The target is a SUKH-3 domain containing protein from Cellulomonas sp. JZ18. The site of interest is a mostly helical surface that brings the start of the chain together with segments much further along it, mixing nonpolar side chains with a few charged ones.

Target sequence: MLEVLMALSALELLRRAGWSPDRRVPVDHLMSRLRDHGHDVVPPFRDLMAQFSGLVIRSEDGKRALEFDIDRALVLTDSDWCTQYSEEIDQTVTPVARQDPHLALLLDESGGFWGAYDDLYGYKGSDILQAIEWLLIDQPGSHKLDRSLPD

The binder is a 125-residue nanobody with this starting sequence: QVQLQESGGGLVQAGGSLRLSCAASGRTLSDYLMGWFRQAPGKEREFVATIFWSLGSTYYTDSVKGRFTISRDNAKNTVYLQMNSLKPDDTAVYYCAAVDLERLVRLDPDDADYWGQGTQVTVSS

Predicted starting complex, target first:
Amino acid sequence: MLEVLMALSALELLRRAGWSPDRRVPVDHLMSRLRDHGHDVVPPFRDLMAQFSGLVIRSEDGKRALEFDIDRALVLTDSDWCTQYSEEIDQTVTPVARQDPHLALLLDESGGFWGAYDDLYGYKGSDILQAIEWLLIDQPGSHKLDRSLPD
Amino acid sequence: QVQLQESGGGLVQAGGSLRLSCAASGRTLSDYLMGWFRQAPGKEREFVATIFWSLGSTYYTDSVKGRFTISRDNAKNTVYLQMNSLKPDDTAVYYCAAVDLERLVRLDPDDADYWGQGTQVTVSS
Repeated sequence: MLEVLMALSALELLRRAGWSPDRRVPVDHLMSRLRDHGHDVVPPFRDLMAQFSGLVIRSEDGKRALEFDIDRALVLTDSDWCTQYSEEIDQTVTPVARQDPHLALLLDESGGFWGAYDDLYGYKGSDILQAIEWLLIDQPGSHKLDRSLPD
Repeated sequence: QVQLQESGGGLVQAGGSLRLSCAASGRTLSDYLMGWFRQAPGKEREFVATIFWSLGSTYYTDSVKGRFTISRDNAKNTVYLQMNSLKPDDTAVYYCAAVDLERLVRLDPDDADYWGQGTQVTVSS
């Protein structure tokens, strides 16, 4: 039950940011832009970004923000970085969001999330609520990027 | 109004599997937290698994983690509970429930807005 209470807290942050169950925004141009920058687009991308593109999700104290903005995420990571993460994860990843100052949020083929900063990366949850819990709702150790790309 | 109808219960030997279904009618489920509860004879109703319909996020009680999987089929307006590695202690009436997210002030298994009639699952040794 604690896990569900944390999920309800994450849901509250989403609703404050303007998310709703019926939210749908165009995403085809985002998929084209990613492909033009050399990225593969994982299957869960369309449904995720149709609900979340353009949102800025903020922590309760306002000090952390997760921005679903492809252009800002692409500044932090390129297709060469994503290829390296994909090889280590054994799944394709697609950038979907940015958490200031340096974290790229990546979506895998299963709908899971990874955080990445240069050669460091780490798992951030199997769905968006878990990712929000880990990134924006403070928990011991949940923010660490505990894996490194090989030299 | 939402109407919920469970199916798929029955008698199964320990170690076996069953798949429960909960068909919903009346409204779209996007605004609901959907879940399964169970009640064994002489015991209180207890939480089993839940899914946030629109987001797909799932949560389980500890005793069923790794054995049970909740899922949804949006086209059929149906929630499923796949139950694997069943144990005699899983014997219960299983209820489908829906909680309106707008009315959800705190999560409480007994605060569901809609309940199905229940389906019996019996696991023999």

Residues are numbered sequentially along each chain, not by an antibody scheme, and CDR1, CDR2 and CDR3 are the nanobody's variable loops. Every structure and every effect on binding described here comes from computation rather than experiment. Each variant is made from, and compared with, the baseline, meaning the best design so far. The first baseline is the starting design, which cannot be placed on the target with confidence.

## Tryptophan at 57

What does tryptophan in place of the binder's Ser57 do?

The variant ranks worse. A small hydroxyl side chain in CDR2 gives way to the largest aromatic one, but neither design has a reliable pose, so no particular contact can be blamed.

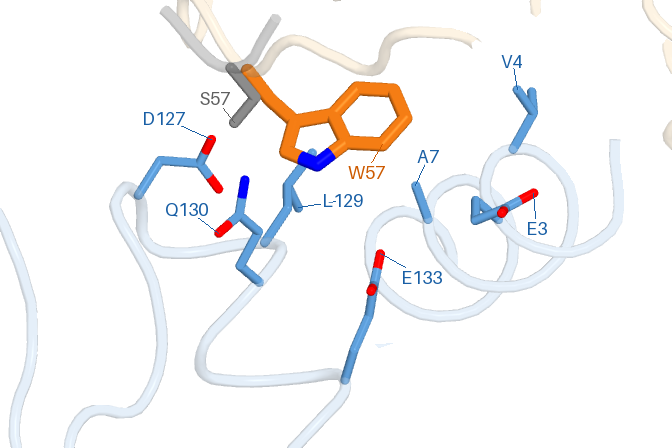
Tryptophan in place of Ser57 near target Asp127, Leu129 and Glu133, with the old side chain gray, the new one orange and target residues blue. These views use one predicted model apiece and draw its polar contacts as dashes; only those that persist from model to model count as bonds in the text.

## Tyrosine at 52

How does tyrosine in place of the binder's Phe52 fare?

It is expected to reduce affinity. This CDR2 change keeps the ring and adds a hydroxyl, which is generally costly to bury without a hydrogen-bond partner. The placement is too uncertain to tell whether that happens here.

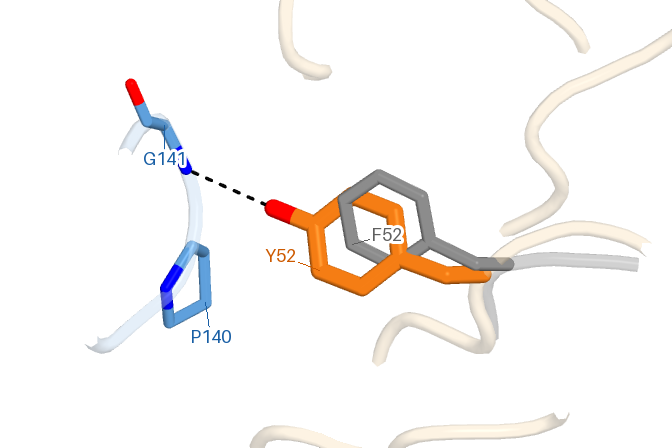
Tyrosine in place of Phe52, with the old binder laid onto the new pose beside target Pro140 and Gly141.

## Tryptophan at 52

What about tryptophan in place of the binder's Phe52?

This also ranks worse, and phenylalanine stays. The side chain remains aromatic but needs more room, although without a dependable pose crowding is only a guess.

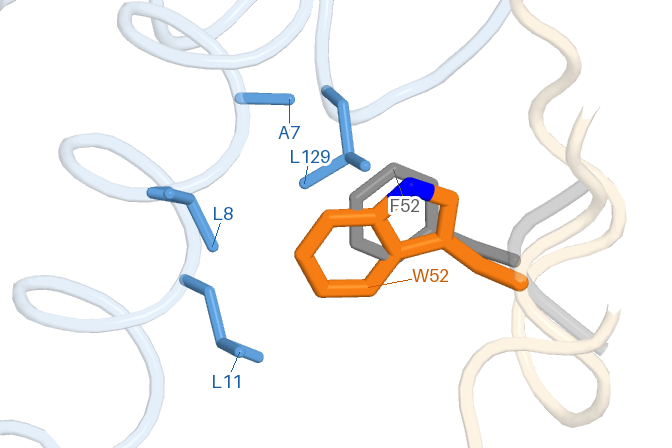
Tryptophan in place of Phe52, with target Ala7, Leu8, Leu11 and Leu129.

## Tyrosine at 55

What follows from tyrosine in place of the binder's Leu55?

Affinity is expected to fall. A branched aliphatic group in CDR2 becomes a longer, flat ring with a polar tip. Neither residue has trustworthy contacts to explain the result.

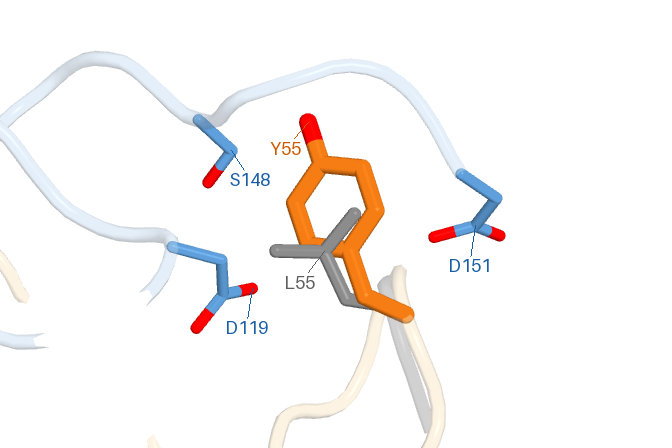
Tyrosine in place of Leu55, with the old binder overlaid on the new pose near target Asp119, Ser148 and Asp151.

## Glutamine at 101

How does the binder respond to glutamine in place of Leu101?

It ranks worse than the baseline. The change puts a polar amide where CDR3 has a hydrophobic side chain, and the binder's position on the target remains unresolved.

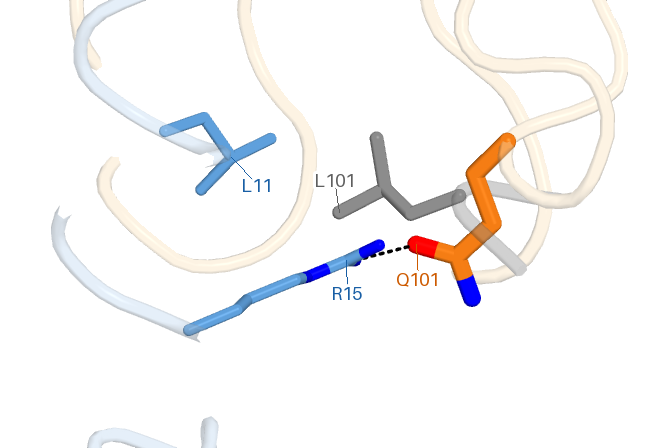
Glutamine in place of Leu101, with target Leu11 and Arg15.

## Glycine at 59

What happens with glycine in place of the binder's Tyr59?

The change is expected to reduce affinity. It removes both a ring and a hydroxyl from CDR2 and loosens the backbone. The uncertain poses cannot separate these effects.

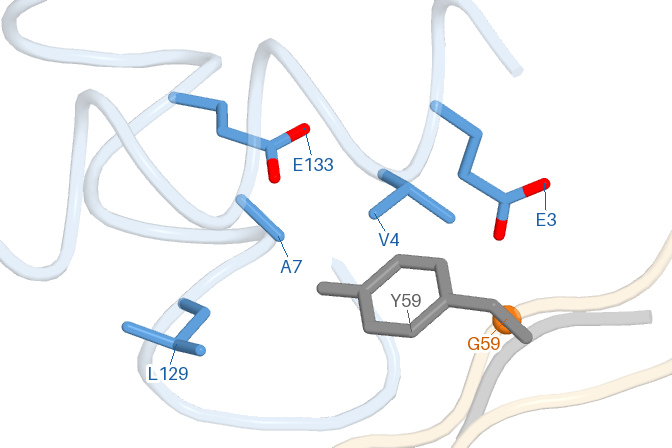
Glycine in place of Tyr59, with target Glu3, Val4, Ala7 and Glu133.

## Arginine at 54

Where does arginine in place of the binder's Ser54 rank?

It ranks worse. Arginine brings length and a positive charge to a compact CDR2 position, but neither version docks convincingly enough to show which matters.

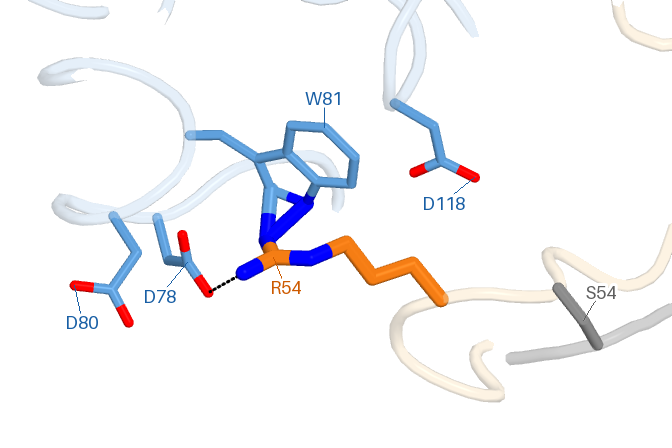
Arginine in place of Ser54, with the old binder laid onto the new pose near target Asp78, Asp80, Trp81 and Asp118.

## Leucine at 54

And leucine in place of the binder's Ser54?

This too is expected to reduce affinity, and the pose stays in doubt. Since charged and nonpolar replacements both lose to serine, its small size or its hydroxyl may be what suits the position.

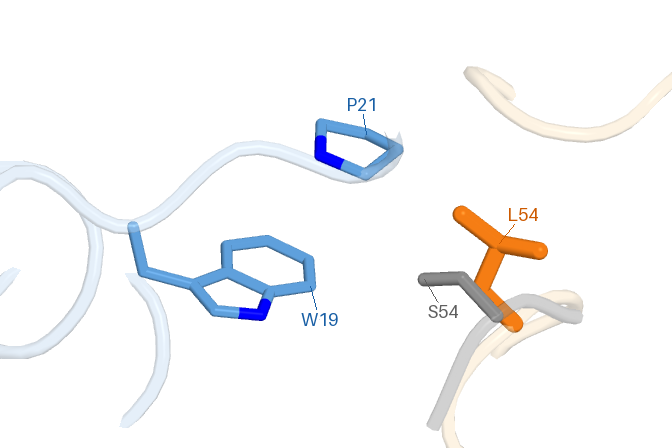
Leucine in place of Ser54, with target Trp19 and Pro21.

## Proline at 112

What is the effect of proline in place of the binder's Ala112?

The design ranks worse. Proline restricts the backbone and could alter the shape of CDR3, though there is no reliable interface against which to check that idea.

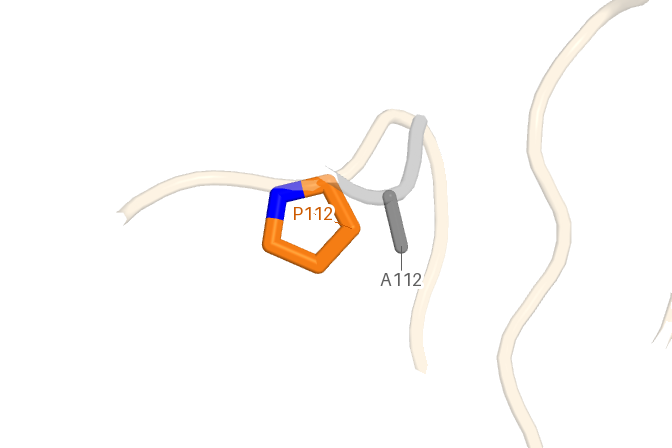
Proline in place of Ala112, with the old binder overlaid on the new pose and no target residue close enough to draw.

## Glutamine at 52

How does glutamine in place of the binder's Phe52 compare?

It ranks worse, again without a settled pose. Tyrosine, tryptophan and glutamine all add a polar group and alter the shape, which suggests that this position prefers a plain hydrophobic ring.

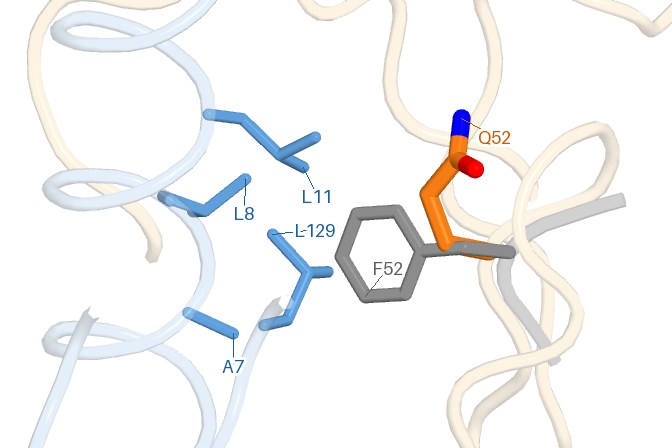
Glutamine in place of Phe52, with target Ala7, Leu8, Leu11 and Leu129.

## Glutamate at 57

What comes of glutamate in place of the binder's Ser57?

Reduced affinity is expected, so the starting design remains the baseline. Contacts cannot be assigned, but glutamate and tryptophan are both larger than serine, so space may be limited.

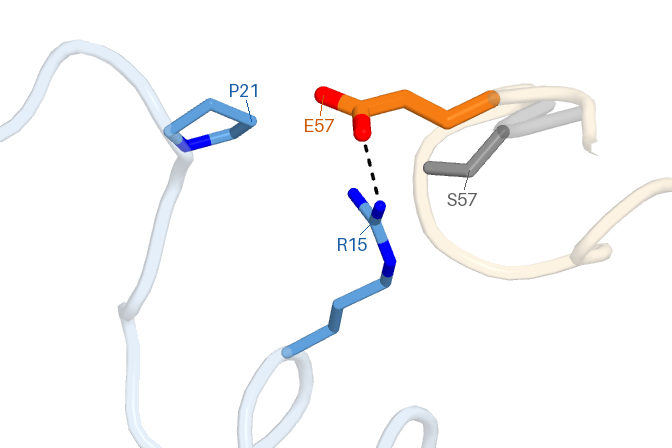
Glutamate in place of Ser57, with the old binder laid onto the new pose near target Arg15 and Pro21.

## Threonine at 105

What does threonine in place of the binder's Val105 do?

The variant ranks better and becomes the baseline. Threonine keeps valine's branched shape while exchanging a methyl for a hydroxyl. The binder can now be placed on the target, yet this CDR3 residue makes no consistent contact with it. The benefit may be indirect, perhaps through the loop's conformation.

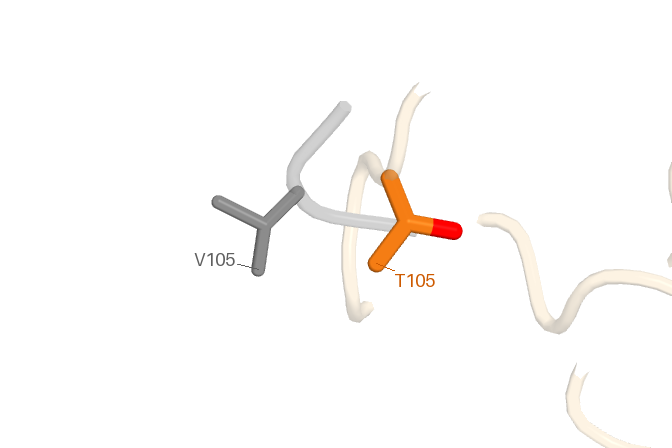
Threonine in place of Val105, with no target residue near enough to draw.

## Methionine at 105

How does methionine in place of the binder's Thr105 fare?

It ranks worse, and threonine is kept. Threonine has no regular target partner to lose, but with methionine the whole pose becomes uncertain. As valine also trails threonine, a small polar side chain may suit this part of the loop.

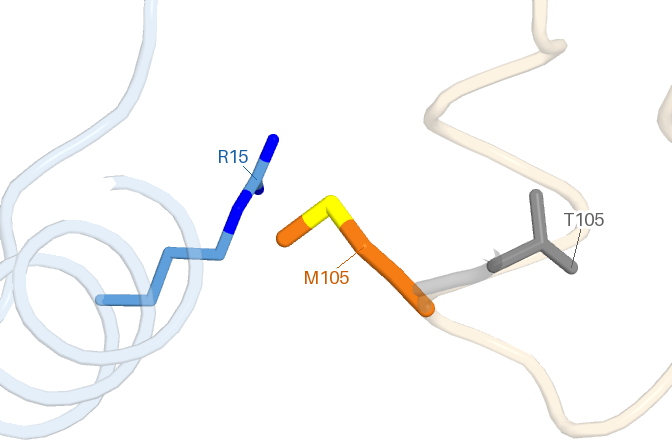
Methionine in place of Thr105, with the variant laid onto the earlier design's pose near target Arg15.

## Glycine at 30

What happens with glycine in place of the binder's Ser30?

The change is expected to enhance affinity and is carried forward with Thr105. In CDR1, serine only grazes target Pro21 and Asp22, and glycine just brushes Pro21. These faint contacts do not explain the gain, though glycine's backbone freedom might help neighbouring residues settle.

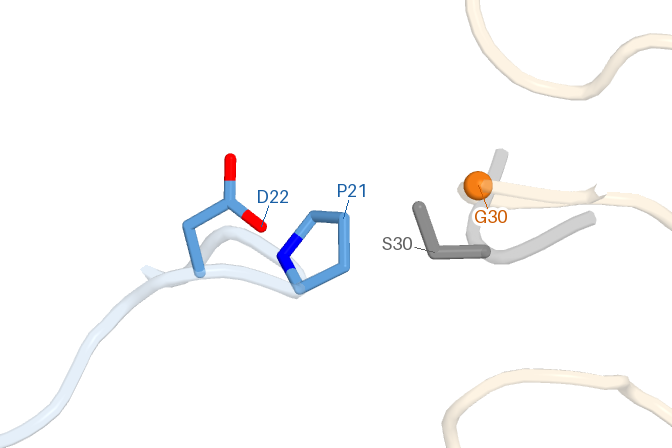
Glycine in place of Ser30, with target Pro21 and Asp22.

## Phenylalanine at 55

Where does phenylalanine in place of the binder's Leu55 rank?

It ranks worse, so leucine stays. Leucine rests against target Trp19, Phe52 and Leu129. The ring keeps those partners and also reaches target Leu14 and Ile128, but binder Ser57 loses its packing against target Leu129. The extra bulk may fill this hydrophobic patch at the cost of shifting the rest of CDR2.

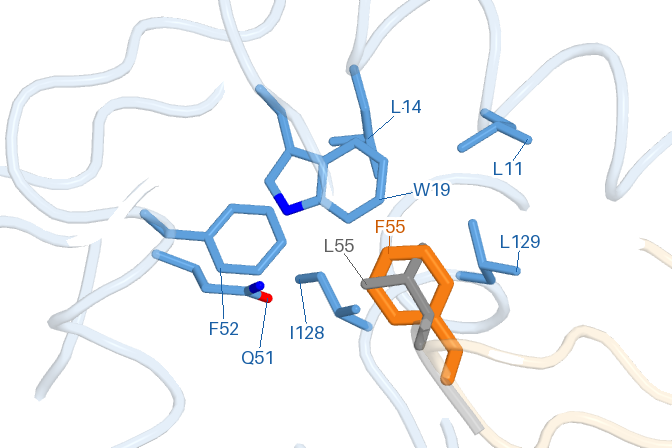
Phenylalanine in place of Leu55, among target Leu14, Trp19, Phe52, Ile128 and Leu129.

## Phenylalanine at 107

What is the effect of phenylalanine in place of the binder's Leu107?

Enhanced affinity is expected, and the change joins the baseline. At this CDR3 position leucine meets only target Leu8, whereas phenylalanine lies across target Met1, Val4, Leu5 and Leu8. Binder Leu104 also gains contact with target Leu8. The broad ring probably covers the nonpolar face of the target's first helix more fully.

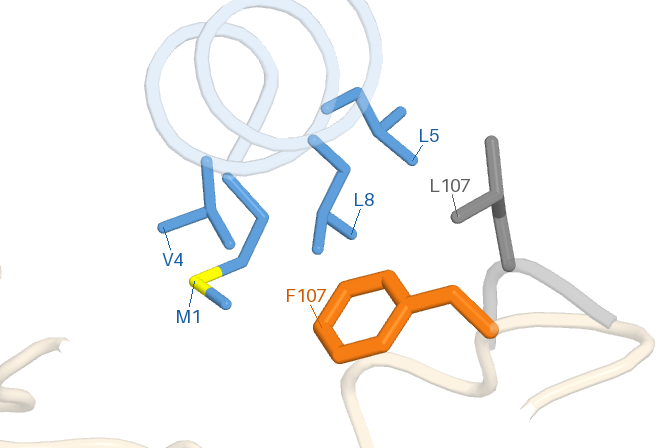
Phenylalanine in place of Leu107, with target Met1, Val4, Leu5 and Leu8.

## Glycine at 55

How does the binder respond to glycine in place of Leu55?

It ranks far worse, and the change is dropped. In the current baseline, leucine nestles against target Trp19 and Leu129. Glycine has no side chain to offer them, and the binder can no longer be placed reliably, which suggests that leucine acts as a hydrophobic anchor.

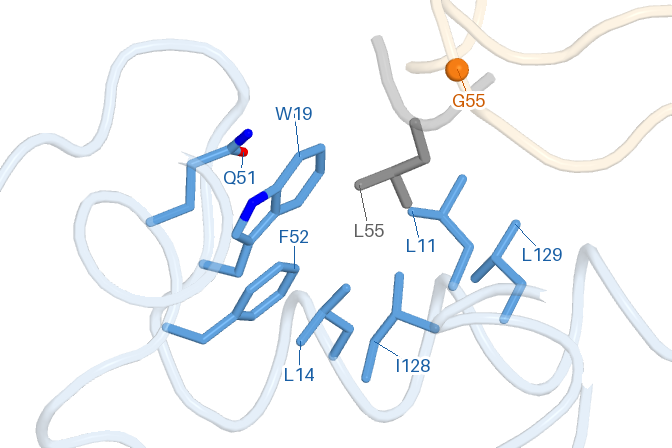
Glycine in place of Leu55, with the variant laid onto the earlier design's pose near target Trp19, Phe52 and Leu129.

## Phenylalanine at 55 alongside Phe107

What does phenylalanine in place of Leu55 do now that the binder carries Phe107?

It is expected to reduce affinity greatly, and leucine is retained. Beyond leucine's partners, target Trp19 and Leu129, the ring touches target Leu11, Leu14, Phe52 and Ile128. Binder Leu101 also picks up target Leu11. The added contacts do not account for the loss. With glycine, tyrosine and phenylalanine all ranking worse, the position seems to favor leucine's intermediate size and branched shape.

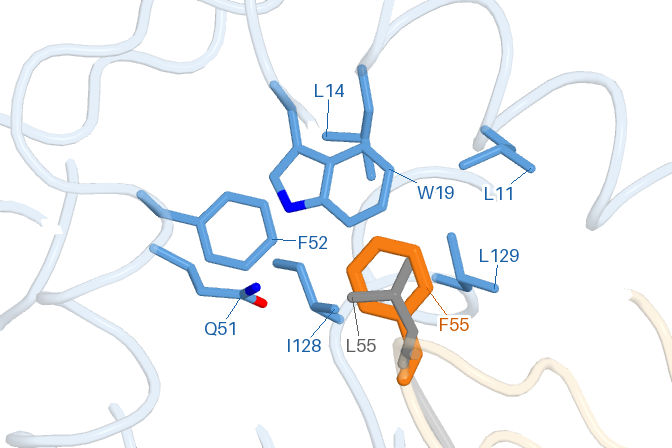
Phenylalanine in place of Leu55, with target Leu11, Leu14, Trp19, Phe52, Ile128 and Leu129.

## The resulting design

Which design ranks best overall?

It is the one carrying Gly30, Thr105 and Phe107. It ranks far better than the start, and its interface is predicted with confidence.

Its sequence: QVQLQESGGGLVQAGGSLRLSCAASGRTLGDYLMGWFRQAPGKEREFVATIFWSLGSTYYTDSVKGRFTISRDNAKNTVYLQMNSLKPDDTAVYYCAAVDLERLTRFDPDDADYWGQGTQVTVSS

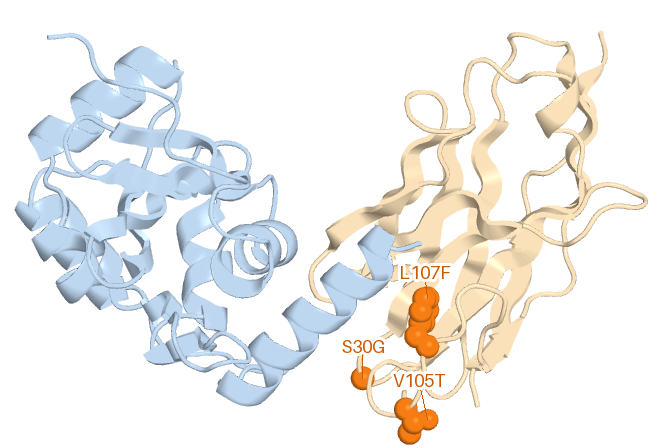
The whole final complex, with the target pale blue, the binder pale orange and the side chains that differ from the start as orange spheres.

## What the target wants

What do the predictions favor in a binder?

They favor well-fitted hydrophobic side chains at the core. Binder Phe52 sits against target Ala7, Leu8, Leu11 and Leu129, while binder Leu55 meets target Trp19 and Leu129. Binder Phe107 covers the target's nonpolar face from Met1 to Leu8, joined by binder Leu104 at Leu8 and by binder Pro109 and framework Phe47 at Met1.

Around that core, the modelled interface matches polar partners. Binder Asp31 and Lys65 form salt bridges with target Arg15 and Glu3 respectively, though no variant tests them. Binder Tyr59 lies along target Glu3, Val4 and Ala7 and hydrogen-bonds to Glu133. Binder Ser57 hydrogen-bonds to target Asp127, and binder Ser54 fits against target Trp19. Glycine at 30 and threonine at 105 are also favored in the binder, for reasons their contacts leave open.

The predictions argue against enlarging the binder's serines at 54 and 57, stripping Tyr59, adding polarity at 52 or 101, or putting proline at 112, although those comparisons rest on uncertain poses. The clearest warning is against glycine or an aromatic ring at 55. The same exchange of leucine for phenylalanine ranks better at 107 and worse at 55, so touching more of the target does not by itself raise predicted affinity.